Tuning a minibinder against a bacterial thioesterase domain-containing protein

The target is a bacterial thioesterase domain-containing protein, and the chain used here may be a single domain of it. The binding site spans several beta strands and their neighbouring loops, where charged and polar side chains mix with a few hydrophobic ones.

Target sequence: MSDLTQEMTLNVISIFDNYQIELAEKGHLILSTEVTETALNYYGNAHGGYLFTLCDQVGGLVARTTGVESVTLQANANYLKAGHKGDKLMVEGRLVHGGRTTQVVDVTIHNQTGALLTKTSLTMFVTGRRHNG

Starting binder, a helical design of 90 residues: MTKRQALIKLLLQMRDELGDEVERVMAVAAEEFEEVKRNVDSMSPEEVIEGMREVLERQLAVVDDEDIKRRLRRAFREFVERMREIEAAQ

Modelled complex:
Amino acid sequence: MSDLTQEMTLNVISIFDNYQIELAEKGHLILSTEVTETALNYYGNAHGGYLFTLCDQVGGLVARTTGVESVTLQANANYLKAGHKGDKLMVEGRLVHGGRTTQVVDVTIHNQTGALLTKTSLTMFVTGRRHNG
Amino acid sequence: MTKRQALIKLLLQMRDELGDEVERVMAVAAEEFEEVKRNVDSMSPEEVIEGMREVLERQLAVVDDEDIKRRLRRAFREFVERMREIEAAQ
Repeated sequence: MSDLTQEMTLNVISIFDNYQIELAEKGHLILSTEVTETALNYYGNAHGGYLFTLCDQVGGLVARTTGVESVTLQANANYLKAGHKGDKLMVEGRLVHGGRTTQVVDVTIHNQTGALLTKTSLTMFVTGRRHNG
Repeated sequence: MTKRQALIKLLLQMRDELGDEVERVMAVAAEEFEEVKRNVDSMSPEEVIEGMREVLERQLAVVDDEDIKRRLRRAFREFVERMREIEAAQ
């Protein structure tokens, strides 16, 4: 009798092993990163979860540029084109709604030739505010 | 404004102006652009301008639309102005 548990494997993925903040302004943040071997799915492309986590992190950072702390309430991601090892990704977040209790952030991922790989909309739930002086 | 910020704003302008042509045009000299971006913090403003001039010249060579070319050249002139303001402030 074979044991299916022994046959189940997951690829180990790693994120945030490299990044650069390219631009940070109120309601607008751009992060760059390179896709490395540890970010790949079984097929050798950038893993959808890796791309989503980049979007989610940038969504939270955009909220922080407005002086709030937040958690993600809801997100919808579209994966429009595959990412590949060695791609230089630009992860861009823009605040599109800055409410008192919710913020909506659009996050896109483009590669080095400007191709759109991922487009995500996130709703952030405000959990706290930073005081400015 | 930093050199990096000015370079990124140029990139965003070019991406917007190129529209559907962005992948085709930006593939030209992509490695040279990435090298400038990678090193921008350690380059002088004049080194950044010259590196990007070479990138832009090669990219413009494959752009057919004269209005797009004109707008890209304008974006580059604005970028050069920003870089020279940065140099003057140092």

Two binder helices meet the site. On helix 1, Arg4, Lys9 and Arg15 form salt bridges with target Glu22, Glu25 and Glu92, respectively, while binder Gln5, Ile8 and Leu12 pack against the strands. On helix 2, Glu23 pairs with target Lys81, and binder Lys37 with target Glu22. Binder Val22 and Met26 rest on the target loop containing Thr113 and Gly114, and binder Glu34 lies against target Lys88.

Each design below adds substitutions to the best design so far, called the incumbent, and is compared with it. Substitutions always refer to the binder. All structures and outcomes here are computational predictions, assessed at the binding interface rather than measured.

Swap in K9N+R15I+E34R and the binder is predicted to end up much weaker than the starting design. The model cannot place it reliably on the target, so only the old contacts offer clues. Binder Lys9 pairs with target Glu25, and binder Arg15 both pairs with target Glu92 and hydrogen-bonds to target His110. Neither replacement can form a salt bridge, and the new Arg34 would put positive charge beside target Lys88. Poorer charge matching is a likely cause, though the three effects cannot be separated.

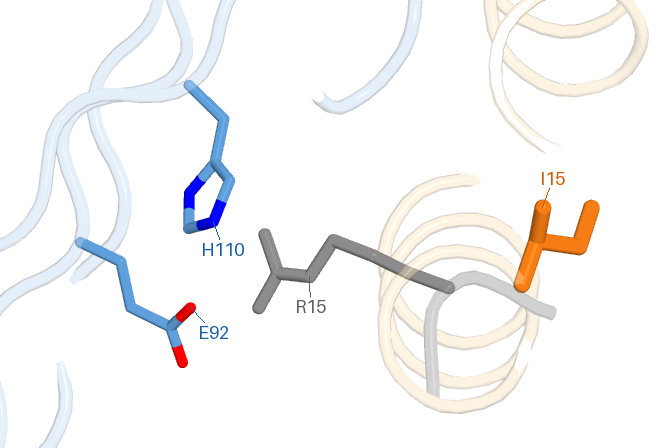
R15I is overlaid on the earlier pose near target Glu92 and His110, with the old side chain in gray, the new one in orange and target residues in blue. Only one of the repeated predictions is pictured each time, with dashes for its possible hydrogen bonds; some don't hold up in repeat predictions, and the text doesn't count them.

Predicted binding by the Q5M+K9W design trails that of the incumbent. In the starting design, Gln5 packs against target Leu23, a neighbour that methionine could in principle suit. Tryptophan at binder position 9, however, replaces the charged partner of target Glu25 with a bulky neutral ring. No dependable binding geometry emerges, so the lost salt bridge is only a plausible explanation.

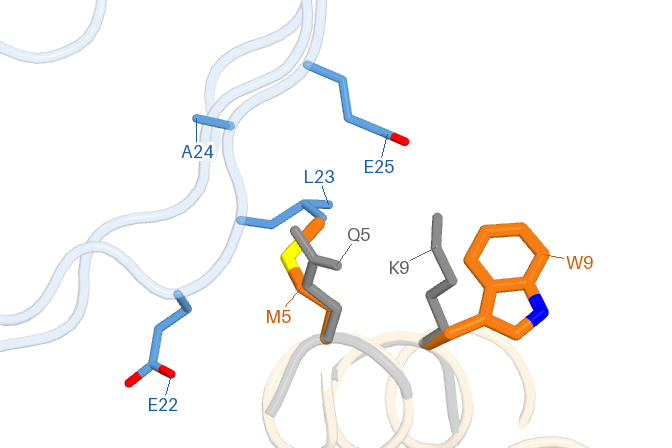
Q5M+K9W is overlaid on the earlier pose beside target Glu22, Leu23, Ala24 and Glu25.

Carrying M26L+A27K, the modelled complex appears more stable than the incumbent's. Binder Leu26 keeps the contact that methionine makes with target Thr113, and binder Lys27 now packs against that same threonine, which alanine only grazes. Lysine's long hydrocarbon stem can serve as a packing surface, so fuller coverage of the loop may outweigh the packing lost between binder Arg4 and target Glu22 and between binder Val22 and target Gly114. Both substitutions are carried forward.

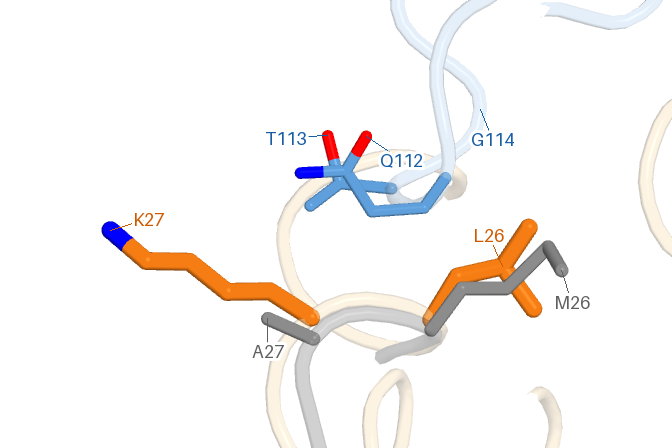
M26L+A27K is shown with target Gln112, Thr113 and Gly114.

Introduce E23K+L26M+E34L and the expected result is a far weaker binder, with no well-defined position on the target. In the incumbent, Glu23 forms a salt bridge with target Lys81, and a lysine there would turn attraction into repulsion. Binder Leu34 also removes a negative charge from beside target Lys88 and Gln112. Since Met26 merely restores the starting residue, the two lost glutamates are the likelier causes.

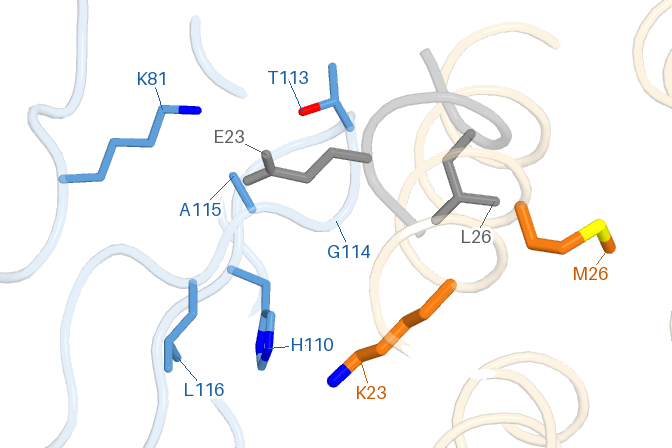
E23K+L26M is overlaid on the earlier pose near target Lys81, Thr113 and Ala115.

Computed binding by the A30V design surpasses that of the incumbent. Both alanine and valine at this helix 2 position touch target Gln112, but valine brings two more carbons in a compact, branched shape. It probably fills the space against the loop more snugly, even though binder Glu34 loses its own contact with that glutamine. As the only substitution, A30V can take the credit, and it joins the incumbent.

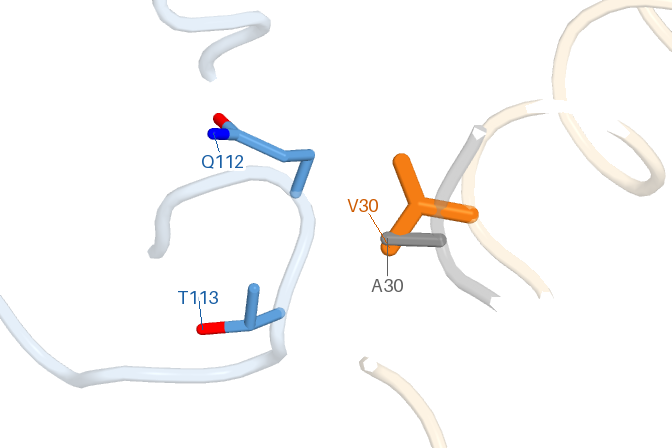
A30V is shown beside target Gln112 and Thr113.

With R15L+E23I+L26F, the predicted complex looks far less stable than the incumbent's. Hydrophobic side chains replace the binder's partners for target Glu92 and Lys81, removing a salt bridge from each contacting helix, while a larger ring replaces the leucine on target Thr113. The new arrangement is too uncertain to read, but nonpolar surface is presumably a poor exchange for those charge pairs.

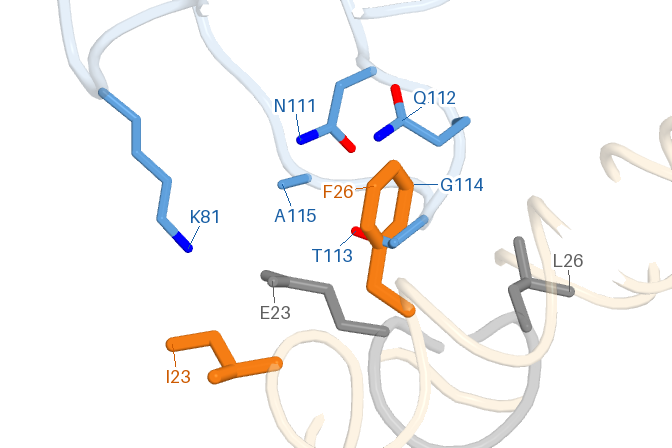
E23I+L26F is overlaid on the earlier pose near target Lys81 and the target segment from Asn111 to Ala115.

Swap in I8Y+F33Y+G51A and the binder comes out stronger in the prediction. Binder Tyr8 keeps isoleucine's packing against target Glu22 and Met90, reaches target Ile30 as well, and hydrogen-bonds to target Glu22. Binder Tyr33 hydrogen-bonds to the backbone of target Gln112, whereas phenylalanine has no lasting target contact. Position 51, on binder helix 3, stays out of the interface. Elsewhere helix 1 packs more extensively, while binder Lys37 loses its salt bridge to target Glu22. Tyrosine's combination of a ring and a hydroxyl plausibly suits this partly polar surface, although no single substitution is isolated. All three are kept.

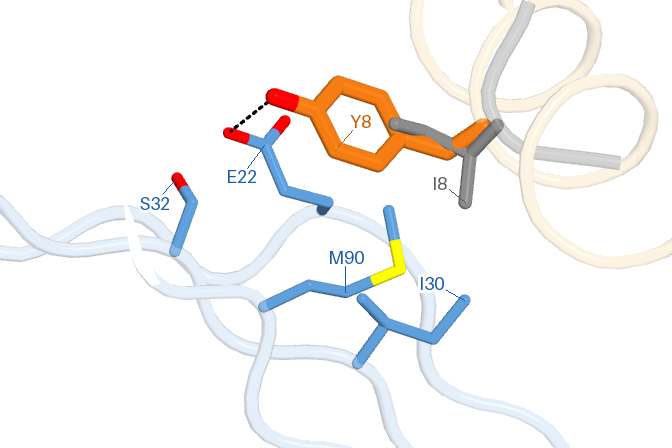
I8Y is shown with target Glu22, Ile30, Ser32 and Met90.

Modelled binding by the Y8A+V22K+L26F design falls short of the incumbent's. Binder Ala8 still touches target Glu22 but gives up the hydrogen bond and the packing against target Ile30 and Met90. Binder Lys22 and Phe26 retain their predecessors' contacts with target Gly114 and Thr113, though binder Val30 slips off that threonine. Removing the tyrosine ring is the most visible loss, but the larger side chains on helix 2 may contribute.

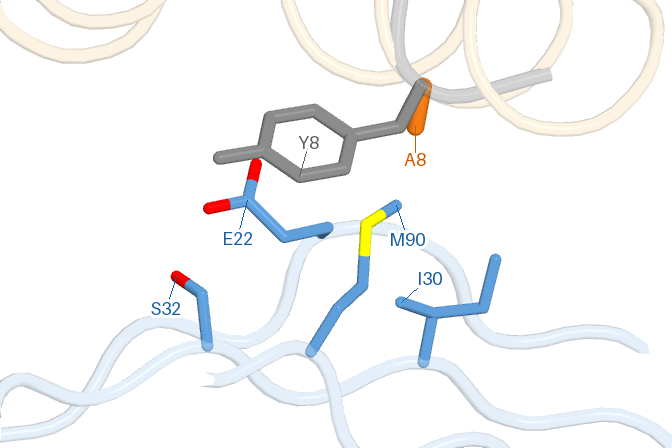
Y8A is shown with target Glu22, Ile30, Ser32 and Met90.

Carrying D16Y+E23Y+E34S, the computed complex appears much less stable than the incumbent's, and its geometry is unresolved. Binder Asp16 only brushes target Arg94, so there is little direct contact to lose there. The helix 2 substitutions look more costly: tyrosine cannot reproduce the salt bridge to target Lys81, and serine is probably too short to reach target Lys88 and Gln112.

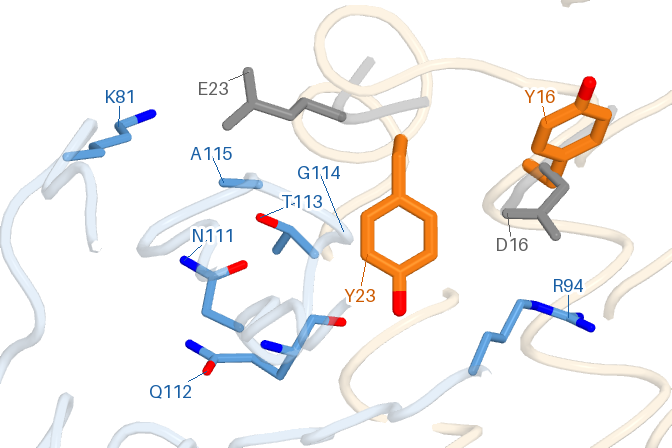
D16Y+E23Y is overlaid on the earlier pose, with target residues including Lys81, Arg94 and Ala115.

Make the substitutions L26H+V30A+E34D and predicted binding ends up far weaker. Binder His26 stays on target Thr113 and adds a hydrogen bond to the backbone of target Gln112, and binder Glu23 gains one to the threonine. However, the shorter Ala30 and Asp34 both lose steady contact with the target, and binder Tyr33 loses its backbone hydrogen bond. Aspartate has glutamate's charge with one carbon less, which suggests that reach matters at position 34. The new hydrogen bonds apparently cannot make up for the lost contacts.

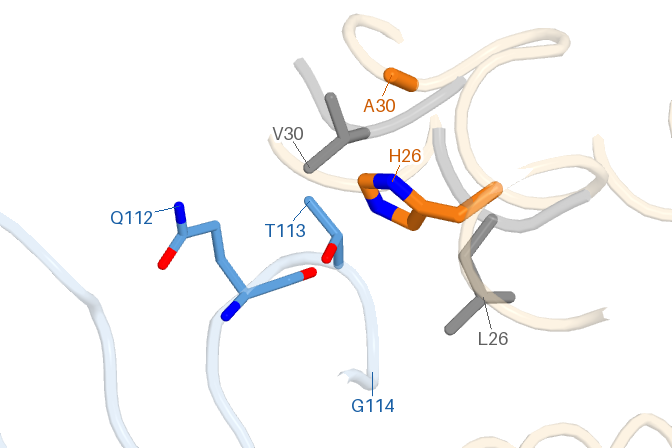
L26H+V30A is shown against target Gln112, Thr113 and Gly114.

Binding by the L12K+E34Y design is predicted to lag far behind that of the incumbent. Binder Leu12 packs against target Glu92, so lysine might seem a natural partner, yet the model finds no convincing bound arrangement. That glutamate already pairs with binder Arg15, and another positive charge may crowd the pair while sacrificing leucine's packing. Alternatively, tyrosine may fit poorly where binder Glu34 meets target Lys88 and Gln112.

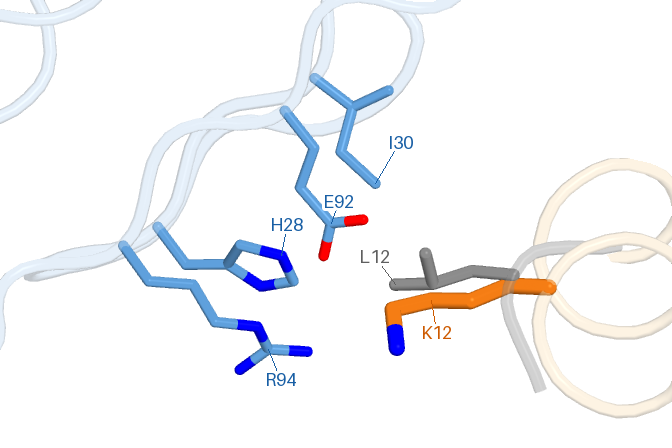
L12K is shown with target His28, Ile30, Glu92 and Arg94.

With K9E+E23Y+Y33D, the modelled complex seems far less stable than the incumbent's. Its contacts cannot be trusted, but each substitution removes an existing polar interaction. Binder Glu9 would face a like charge in target Glu25, binder Tyr23 has no charge to pair with target Lys81, and binder Asp33 probably cannot span the distance to the backbone of target Gln112.

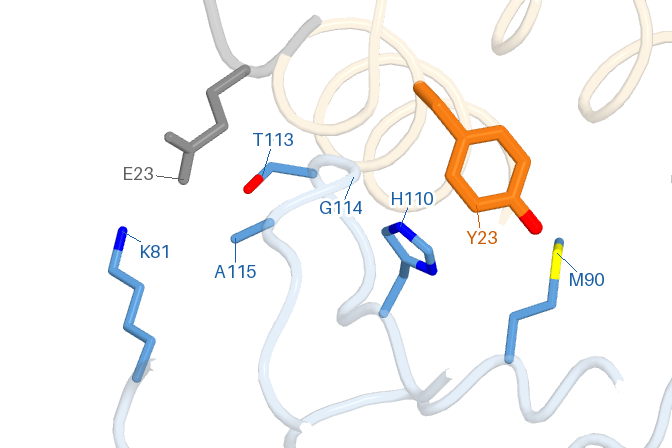
E23Y is overlaid on the earlier pose near target Lys81, Thr113, Gly114 and Ala115.

Swap in L11A+L12R and the binder is expected to be much weaker, with no settled placement on the target. Binder Leu11 only skims target Met90, so shrinking it may matter more for the binder's own packing. Arginine replaces the leucine lying against target Glu92. As with lysine at binder position 12, a nearby opposite charge does not guarantee a gain, though both cases include a second substitution.

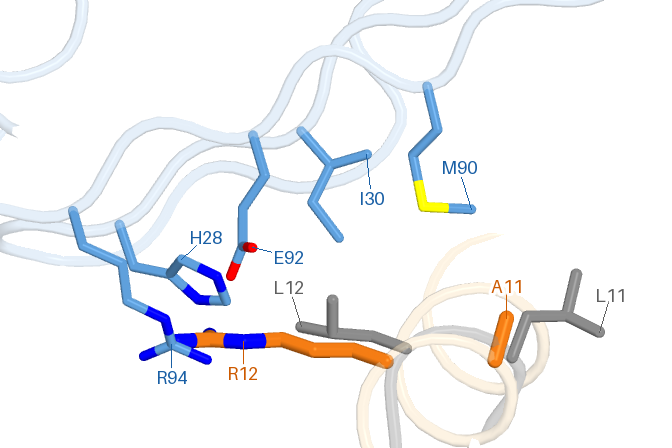
L11A+L12R is overlaid on the earlier pose near target Ile30, Met90, Glu92 and Arg94.

Computed binding by the E78D design trails that of the incumbent. This position lies on binder helix 4, and neither side chain makes sustained contact with the target. Packing shifts elsewhere: binder Leu12 and Lys27 gain contacts with target Met90 and Thr113, while binder Lys9, Val22 and Val30 lose theirs with target Leu23, Gly114 and Thr113. These mixed, indirect changes do not clearly explain the result.

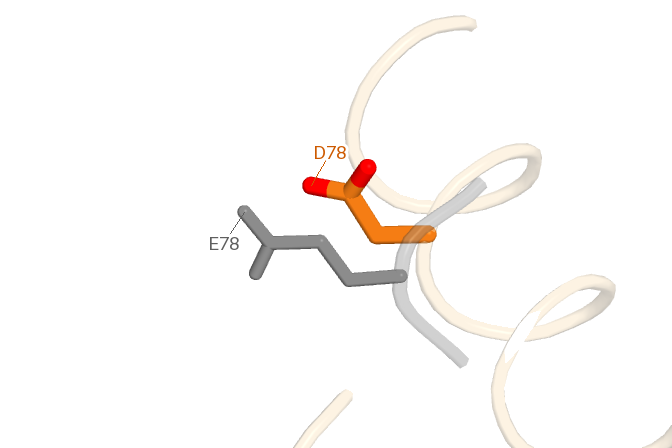
E78D is shown with no target residue close enough to be drawn.

Carrying L10F+Q59I, the predicted complex appears more stable than the incumbent's. Position 10 is on binder helix 1 and position 59 on helix 3, and neither engages the target before or after, so the contacts do not account for the gain. A larger ring and a newly hydrophobic side chain might firm up the binder's fold, but that is conjecture. This design becomes the incumbent.

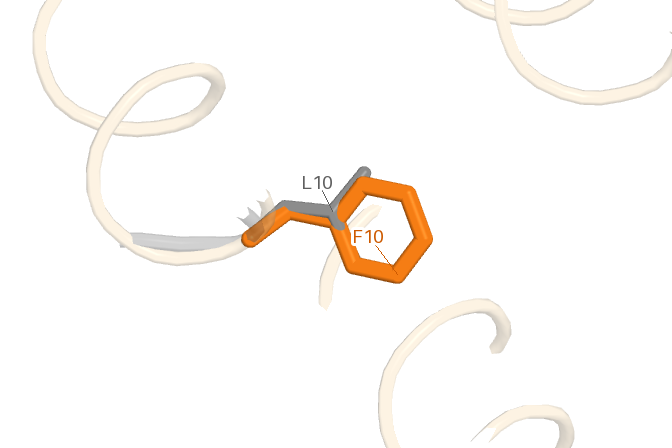
L10F is shown with no target residue near enough to appear.

Introduce R15N+E23D and the modelled binder ends up far weaker, without a reliable docking position. Asparagine is polar but lacks the charge and length with which binder Arg15 engages target Glu92 and His110. Aspartate keeps the charge of binder Glu23 but may fall short of target Lys81 and Ala115. Staying polar seems insufficient for at least one of these positions.

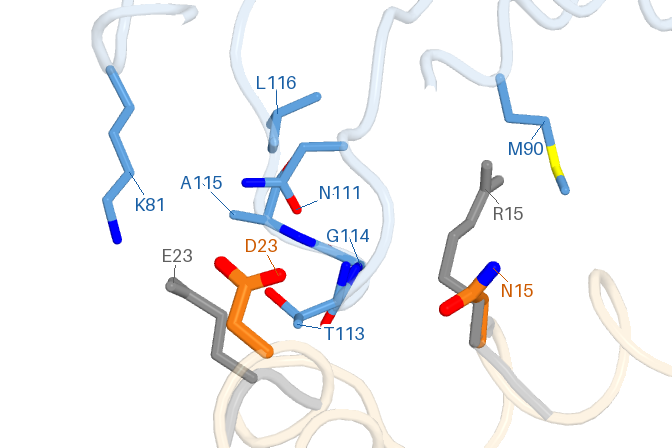
R15N+E23D is overlaid on the earlier pose, with target residues including Lys81, Met90 and Ala115.

The best design overall is the one produced by L10F+Q59I. Relative to the start it carries I8Y+L10F+M26L+A27K+A30V+F33Y+G51A+Q59I. Its predicted binding is far better than the starting design's, and its interface is modelled with confidence.

Final binder sequence: MTKRQALYKFLLQMRDELGDEVERVLKVAVEEYEEVKRNVDSMSPEEVIEAMREVLERILAVVDDEDIKRRLRRAFREFVERMREIEAAQ

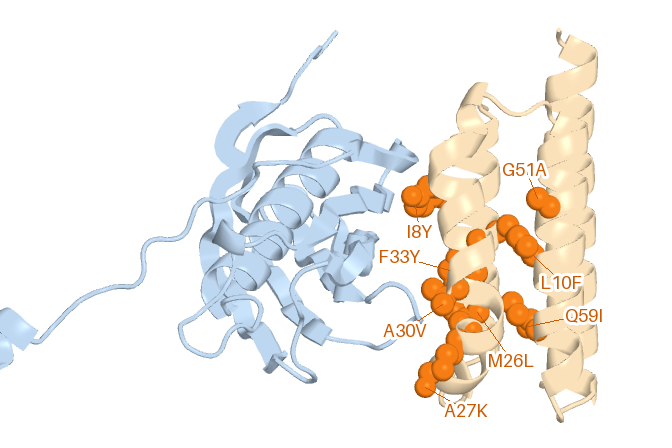
The whole final complex is shown with the target in pale blue, the binder in pale orange and the side chains that differ from the start as orange spheres.

Against this target, the predictions favor long, charge-matched side chains on both contacting helices. On helix 1, binder Arg4, Lys9 and Arg15 meet target Glu22, Glu25 and Glu92. On helix 2, binder Glu23 pairs with target Lys81, and binder Glu34 lies along target Lys88 and Gln112. Every design that replaces binder Arg15, Glu23 or Glu34 fares far worse, although none changes one of them alone.

Around those charges, the predictions favor close packing with well-placed hydroxyls. Valine at binder position 30, against target Gln112, has the most direct support. Leucine at binder position 26 covers target Thr113, and leucine at position 12 rests against target Glu92. Tyrosine at binder position 8 combines packing on target Met90 with a hydrogen bond to target Glu22, while tyrosine at position 33 reaches the backbone of target Gln112.

The changes to avoid, judging mostly from combined substitutions, are neutralizing or reversing the binder's charges at positions 9, 15, 23 and 34, shortening its side chains at 8, 23, 30 and 34, and placing a positive charge at 12. Positions outside the interface can move predicted binding in either direction, so even a conservative substitution there needs checking.